Researcher: What is the target?

Modeller: A nuclear transport factor 2 family protein from an unclassified Massilia, possibly just one domain of it.

Researcher: Here is the target sequence: MPNHVPAEIADAEARLHEAMLASDLTVLDELIDHGLIFTNHLGQVFGKHDDLDTHRSGLLRLARMDPSEMRVVVDGDCAIVSVRVAVAGQFGRSPFSADLRYSRVWRRAPDGAWRLVAAHASEIRAPAP

And the starting binder: MTKEEILKRYRMFLRIALVNFIRRMEEWAEDPEGSEEEMRRIYEDFVLSVKDLTEDKGRRLKQ

Predicted structure:
Amino acid sequence: MPNHVPAEIADAEARLHEAMLASDLTVLDELIDHGLIFTNHLGQVFGKHDDLDTHRSGLLRLARMDPSEMRVVVDGDCAIVSVRVAVAGQFGRSPFSADLRYSRVWRRAPDGAWRLVAAHASEIRAPAP
Amino acid sequence: MTKEEILKRYRMFLRIALVNFIRRMEEWAEDPEGSEEEMRRIYEDFVLSVKDLTEDKGRRLKQ
Repeated sequence: MPNHVPAEIADAEARLHEAMLASDLTVLDELIDHGLIFTNHLGQVFGKHDDLDTHRSGLLRLARMDPSEMRVVVDGDCAIVSVRVAVAGQFGRSPFSADLRYSRVWRRAPDGAWRLVAAHASEIRAPAP
Repeated sequence: MTKEEILKRYRMFLRIALVNFIRRMEEWAEDPEGSEEEMRRIYEDFVLSVKDLTEDKGRRLKQ
């Protein structure tokens, strides 16, 4: 089926990636719901405060986030996003890069703003020989 | 930072640093052009990354 991406969800996703690249704590605080459940590609679970701390501390510095293969399902005030993101940056002093698949859940708040309530990452790896 | 905050950072972030270190070392080991200097840099990056977990080098909140 063709995968239509509603403009306001595409905008929310783009704002999220731009804020992560800039470590823009003001925009990240605006976009992330206070009840965020984020599971990273290692299976570790973070809340909103913990996620903001990676940016606030300078431990995470992202240089590149290249999204592709975005799919969105909208049901009322809930949007489920699947997106592939090629990431590169530094954690601490160490460079890293990864090819990740994110599932994200956005919820439209009563004030009309979309906020991120859940995210789950997995790693896309080449098939074993 | 308080002692509790430092320990929380270790619990949250040490595994991330370790997994990245292991991956970089494995890639180095498979690279026929991998040099001793590169291996030392991977090790030094990891040690400094672990030390950074207890330091607040963060960006200021933009206002």

Where does it sit?

Modeller: Against the target's strand residues Q44, F46, F91, P95 and E123, helix residues D50, D53 and T54, and loop residues L42, L59 and R93. The binder's first helix covers most of this, while its second lies by the target's R93. All structures and outcomes here are computed predictions, untested by experiment.

Researcher: Call the best design so far the parent. Is the binder worse after M to R at position 12, in the first helix?

Modeller: No, it is predicted to bind about the same. Arginine keeps methionine's backbone hydrogen bond to the target's Q44, but trades packing against F46 and D50 for a salt bridge to D50. The exchange seems even, and methionine stays.

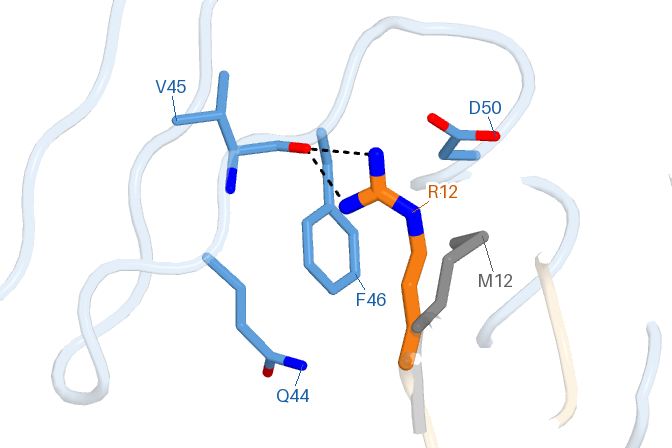
M to R at position 12 beside the target's Q44, F46 and D50, with the old side chain gray, the new one orange and target residues blue. These views use one predicted model apiece and draw its polar contacts as dashes; some don't hold up in repeat predictions, and the text doesn't count them.

Researcher: Is S to T at position 49, in the second helix, an improvement or a regression?

Modeller: A predicted improvement, and the new parent. Threonine keeps serine's hydrogen bond to the backbone of the target's R93 and also rests against G92. Its extra methyl group may fill a little space by that loop.

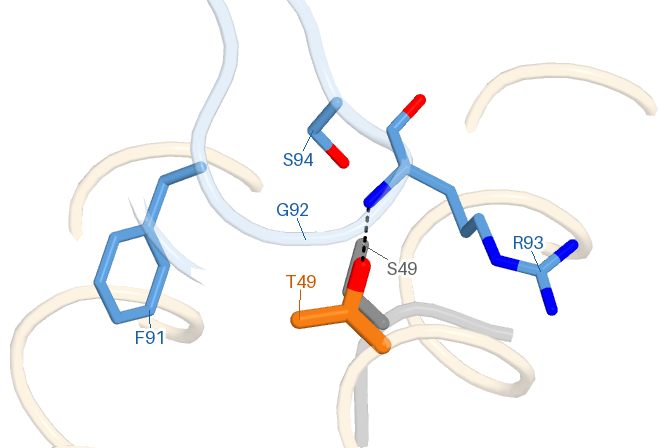
S to T at position 49, with the target's F91, G92, R93 and S94.

Researcher: Does K to A at position 8, in the first helix, strengthen binding?

Modeller: Yes, stronger binding is predicted, and the mutation is kept. Lysine's salt bridge to the target's D50 goes, and alanine makes no lasting contact. The binder's I16 gains the target's Q44, while T49 loses G92. These contacts don't explain the gain, but the bridge appears dispensable.

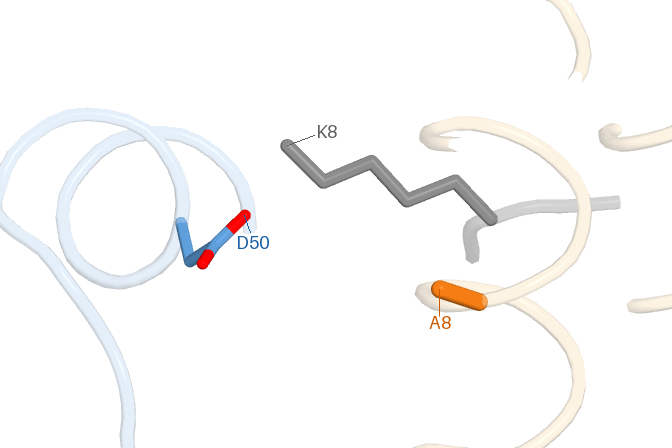
K to A at position 8, with the target's D50.

Researcher: With R to H at position 23, further along that helix, does binding drop?

Modeller: Yes, predicted binding drops sharply. Arginine forms a salt bridge with the target's E123, which the shorter, mostly neutral histidine only grazes. The binder shifts, and its M12 loses the hydrogen bond to the target's Q44. The bridge probably anchors the pose.

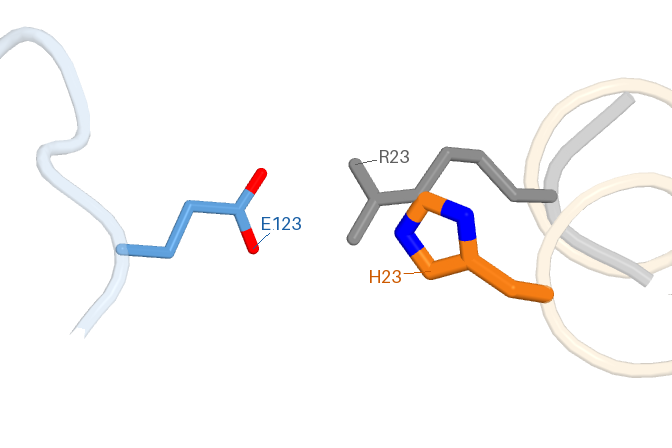
R to H at position 23, with the target's E123.

Researcher: Any penalty from M to F at position 12?

Modeller: Yes, a large predicted penalty. Phenylalanine keeps methionine's contacts with the target's Q44 and F46, but the binder's F13 loses F46 and its I16 loses Q44. A rigid ring may displace neighbours that a flexible chain accommodates.

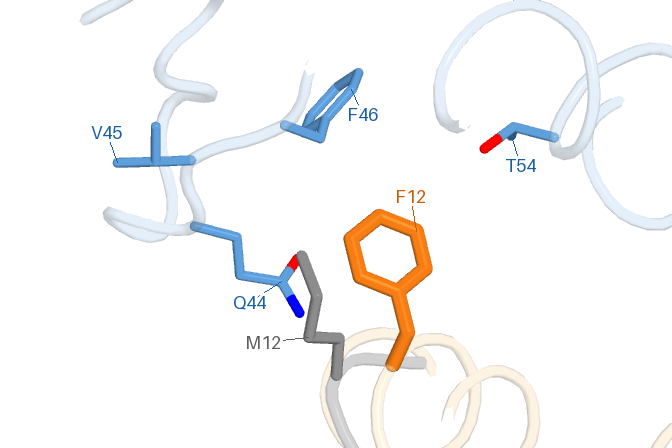
M to F at position 12, with the target's Q44, V45, F46 and T54.

Researcher: Is the binder worse after A to I at position 17, in the first helix?

Modeller: Yes, it is predicted to bind far worse. Both residues touch the target's F91, but with isoleucine the binder's N20 loses its hydrogen bond to the target's P95 backbone, and F13 loses F46. The branched side chain probably props the helix away.

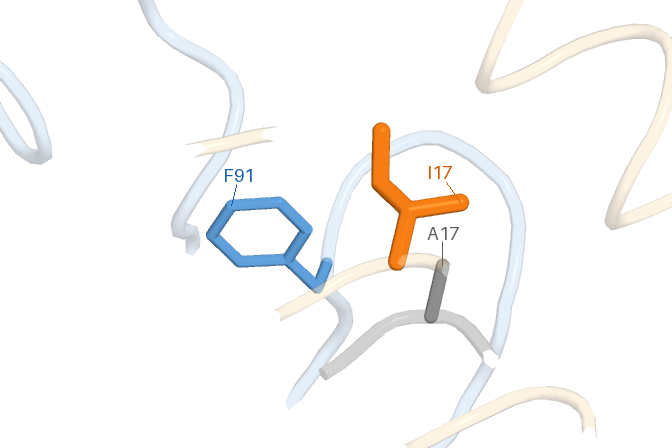
A to I at position 17, with the target's F91.

Researcher: Is R to N at position 24, also in the first helix, an improvement or a regression?

Modeller: A predicted regression. Arginine lies against the target's P95, whereas asparagine hydrogen-bonds to that residue's backbone. The binder's N20 loses its own bond there, so the variant seems merely to move a bond while giving up packing.

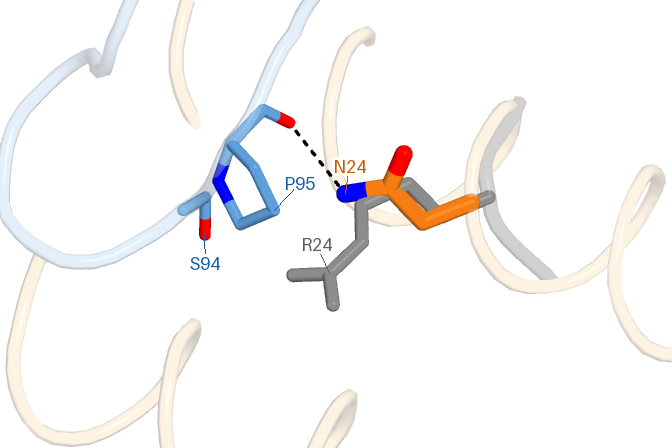
R to N at position 24, with the target's S94 and P95.

Researcher: Does R to P at that position bring stronger binding?

Modeller: No, predicted binding weakens greatly, and the binder has no reliable placement to read contacts from. Proline lacks arginine's reach toward the target's P95 and cannot donate a backbone hydrogen bond, so it may distort the helix.

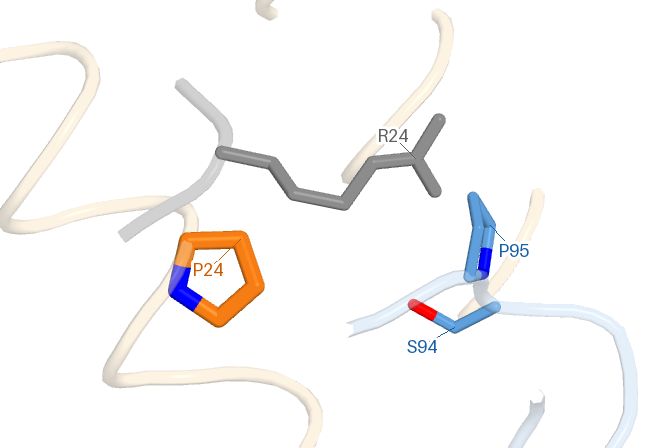
R to P at position 24, with the target's S94 and P95.

Researcher: With D to W at position 52, in the second helix, does binding drop?

Modeller: Yes, it is expected to drop. Aspartate pairs with the target's R93. Tryptophan spreads over G58, L59, G92 and R93 instead, while the binder's R9 and R60 lose their salt bridges to the target's D53. The broader contact apparently cannot repay the lost charge pairs.

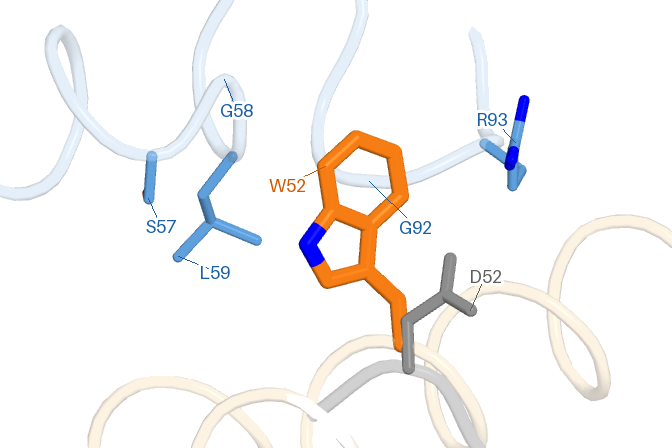
D to W at position 52, with the target's S57, G58, L59, G92 and R93.

Researcher: Any penalty from V to M at position 19, in the first helix?

Modeller: None predicted, and no bonus either. Both hydrophobic side chains meet the target's L42, so the extra length seems to add nothing. Valine stays.

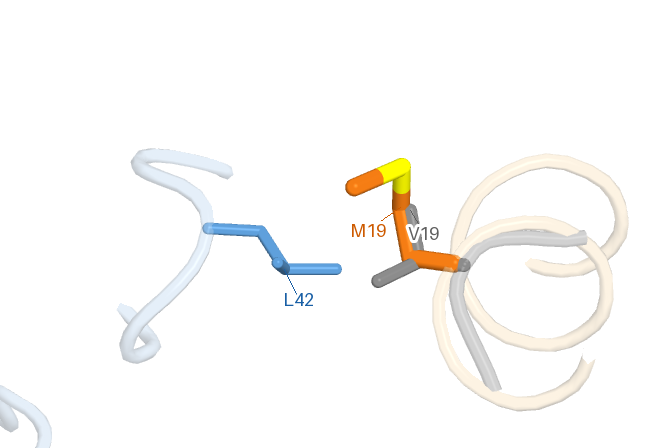
V to M at position 19, with the target's L42.

Researcher: Is the binder worse after R to H at position 15, a turn earlier?

Modeller: No, predicted binding is about the same. Either residue only brushes the target's L42 and Q44, suggesting a peripheral position. The parent is unchanged.

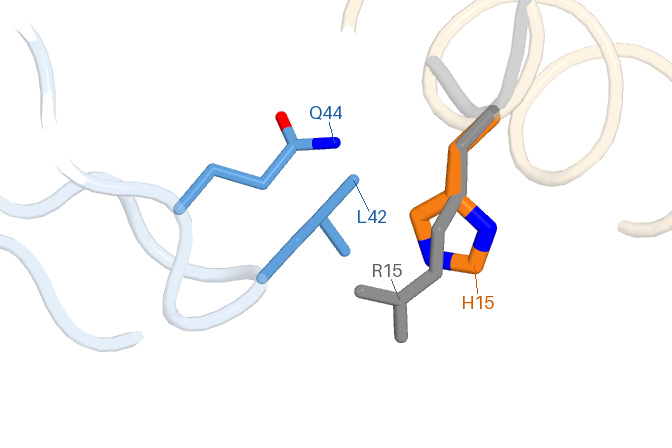
R to H at position 15, with the target's L42 and Q44.

Researcher: Is F to Y at position 13, in the first helix, an improvement or a regression?

Modeller: A predicted improvement, and it is carried forward. The ring keeps its contacts with the target's F46, T54, L59 and F91, and tyrosine adds hydrogen bonds to D53 and the backbone of D50. The binder's R9 also gains a salt bridge to D50. The hydroxyl appears to suit the polar rim of this hydrophobic patch.

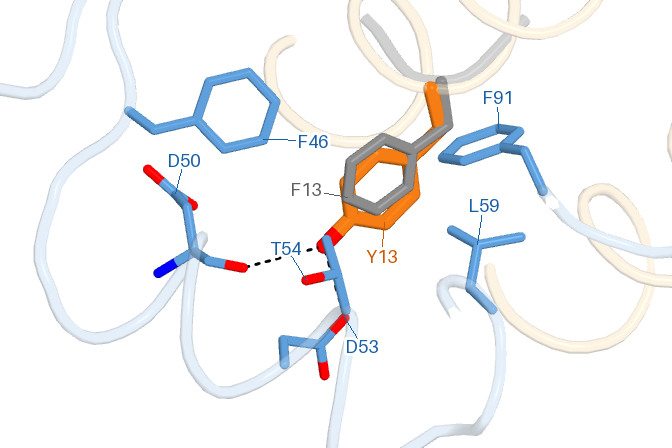
F to Y at position 13, with the target's F46, D50, D53, T54, L59 and F91.

Researcher: Does E to A at position 38, in the second helix, strengthen binding?

Modeller: No, predicted binding is much weaker. Neither residue has a lasting target contact, yet the binder's R9 loses its bridge to the target's D50, and M12 its packing against Q44. Glutamate may support the binder's own fold, but the contacts leave the cause unclear.

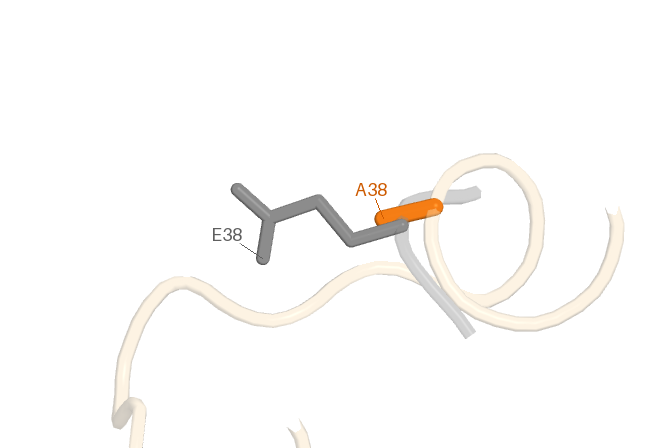
E to A at position 38, with no target residue close enough to draw.

Researcher: With R to K at position 15, does binding drop?

Modeller: No, it holds steady in the prediction. Lysine skims the target's L42 and Q44 just as arginine and histidine do, which fits a tolerant edge position. Arginine stays.

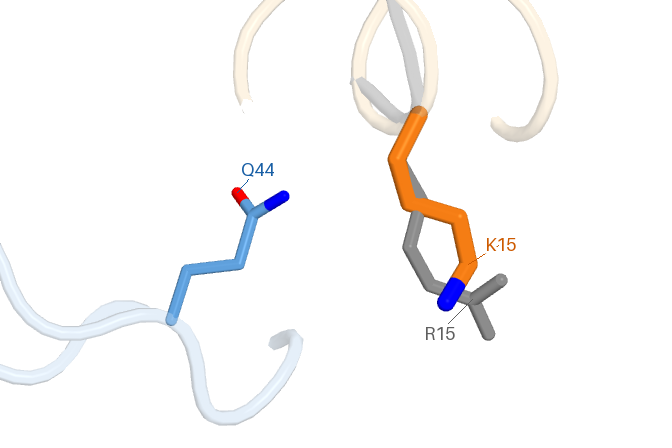
R to K at position 15, with the target's Q44.

Researcher: Any penalty from M to F at position 12, now that the parent has Y13?

Modeller: Yes, again a large predicted one. Phenylalanine keeps the backbone bond to the target's Q44 and touches F46, but its other packing moves from Q44 to V45, and the binder's I16 loses F46. In both parents, the ring seems to crowd its neighbours.

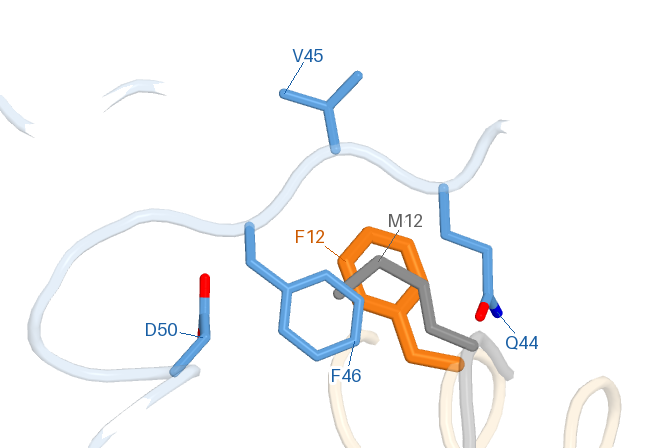
M to F at position 12, with the target's Q44, V45, F46 and D50.

Researcher: Is the binder worse after Y to E at position 13?

Modeller: Yes, it is predicted to bind worse. Glutamate retains only the contact with the target's L59, losing tyrosine's hydrogen bonds and its packing against F46, T54 and F91. A negative charge probably also sits poorly near the target's D50 and D53.

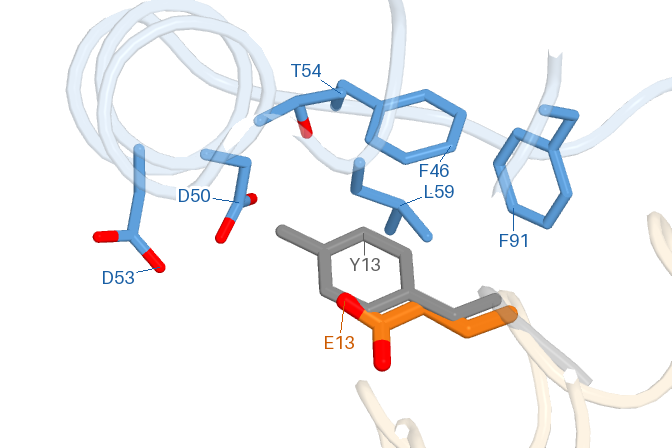
Y to E at position 13, with the target's F46, D50, D53, T54, L59 and F91.

Researcher: Which design is best overall?

Modeller: The one combining S to T at 49, K to A at 8 and F to Y at 13. It is predicted to bind far better than the start, with a confidently modelled interface.

Its sequence is: MTKEEILARYRMYLRIALVNFIRRMEEWAEDPEGSEEEMRRIYEDFVLTVKDLTEDKGRRLKQ

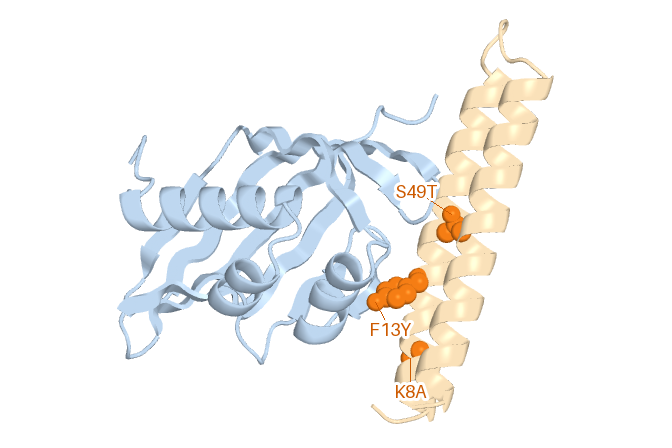
The final complex, with the target pale blue, the binder pale orange and side chains that differ from the start as orange spheres.

Researcher: So what does this target want from a binder?

Modeller: The predictions favor tyrosine at binder position 13, covering the target's F46, L59 and F91 while hydrogen-bonding at the acidic rim. Around it, they favor a flexible side chain at 12, a small one at 17 and a hydrophobic one at 19, with alanine over lysine at 8. Position 15 is tolerant.

Farther out, they favor the binder's R23 pairing with the target's E123, R24 lying against P95, and T49 and D52 engaging R93. The binder's R9 and R60 complement the target's D53.

They disfavor phenylalanine at 12, an acid at 13, isoleucine at 17, asparagine or proline at 24, and giving up the charges at 23 or 52. They also favor keeping the binder's E38, even though it lies away from the target.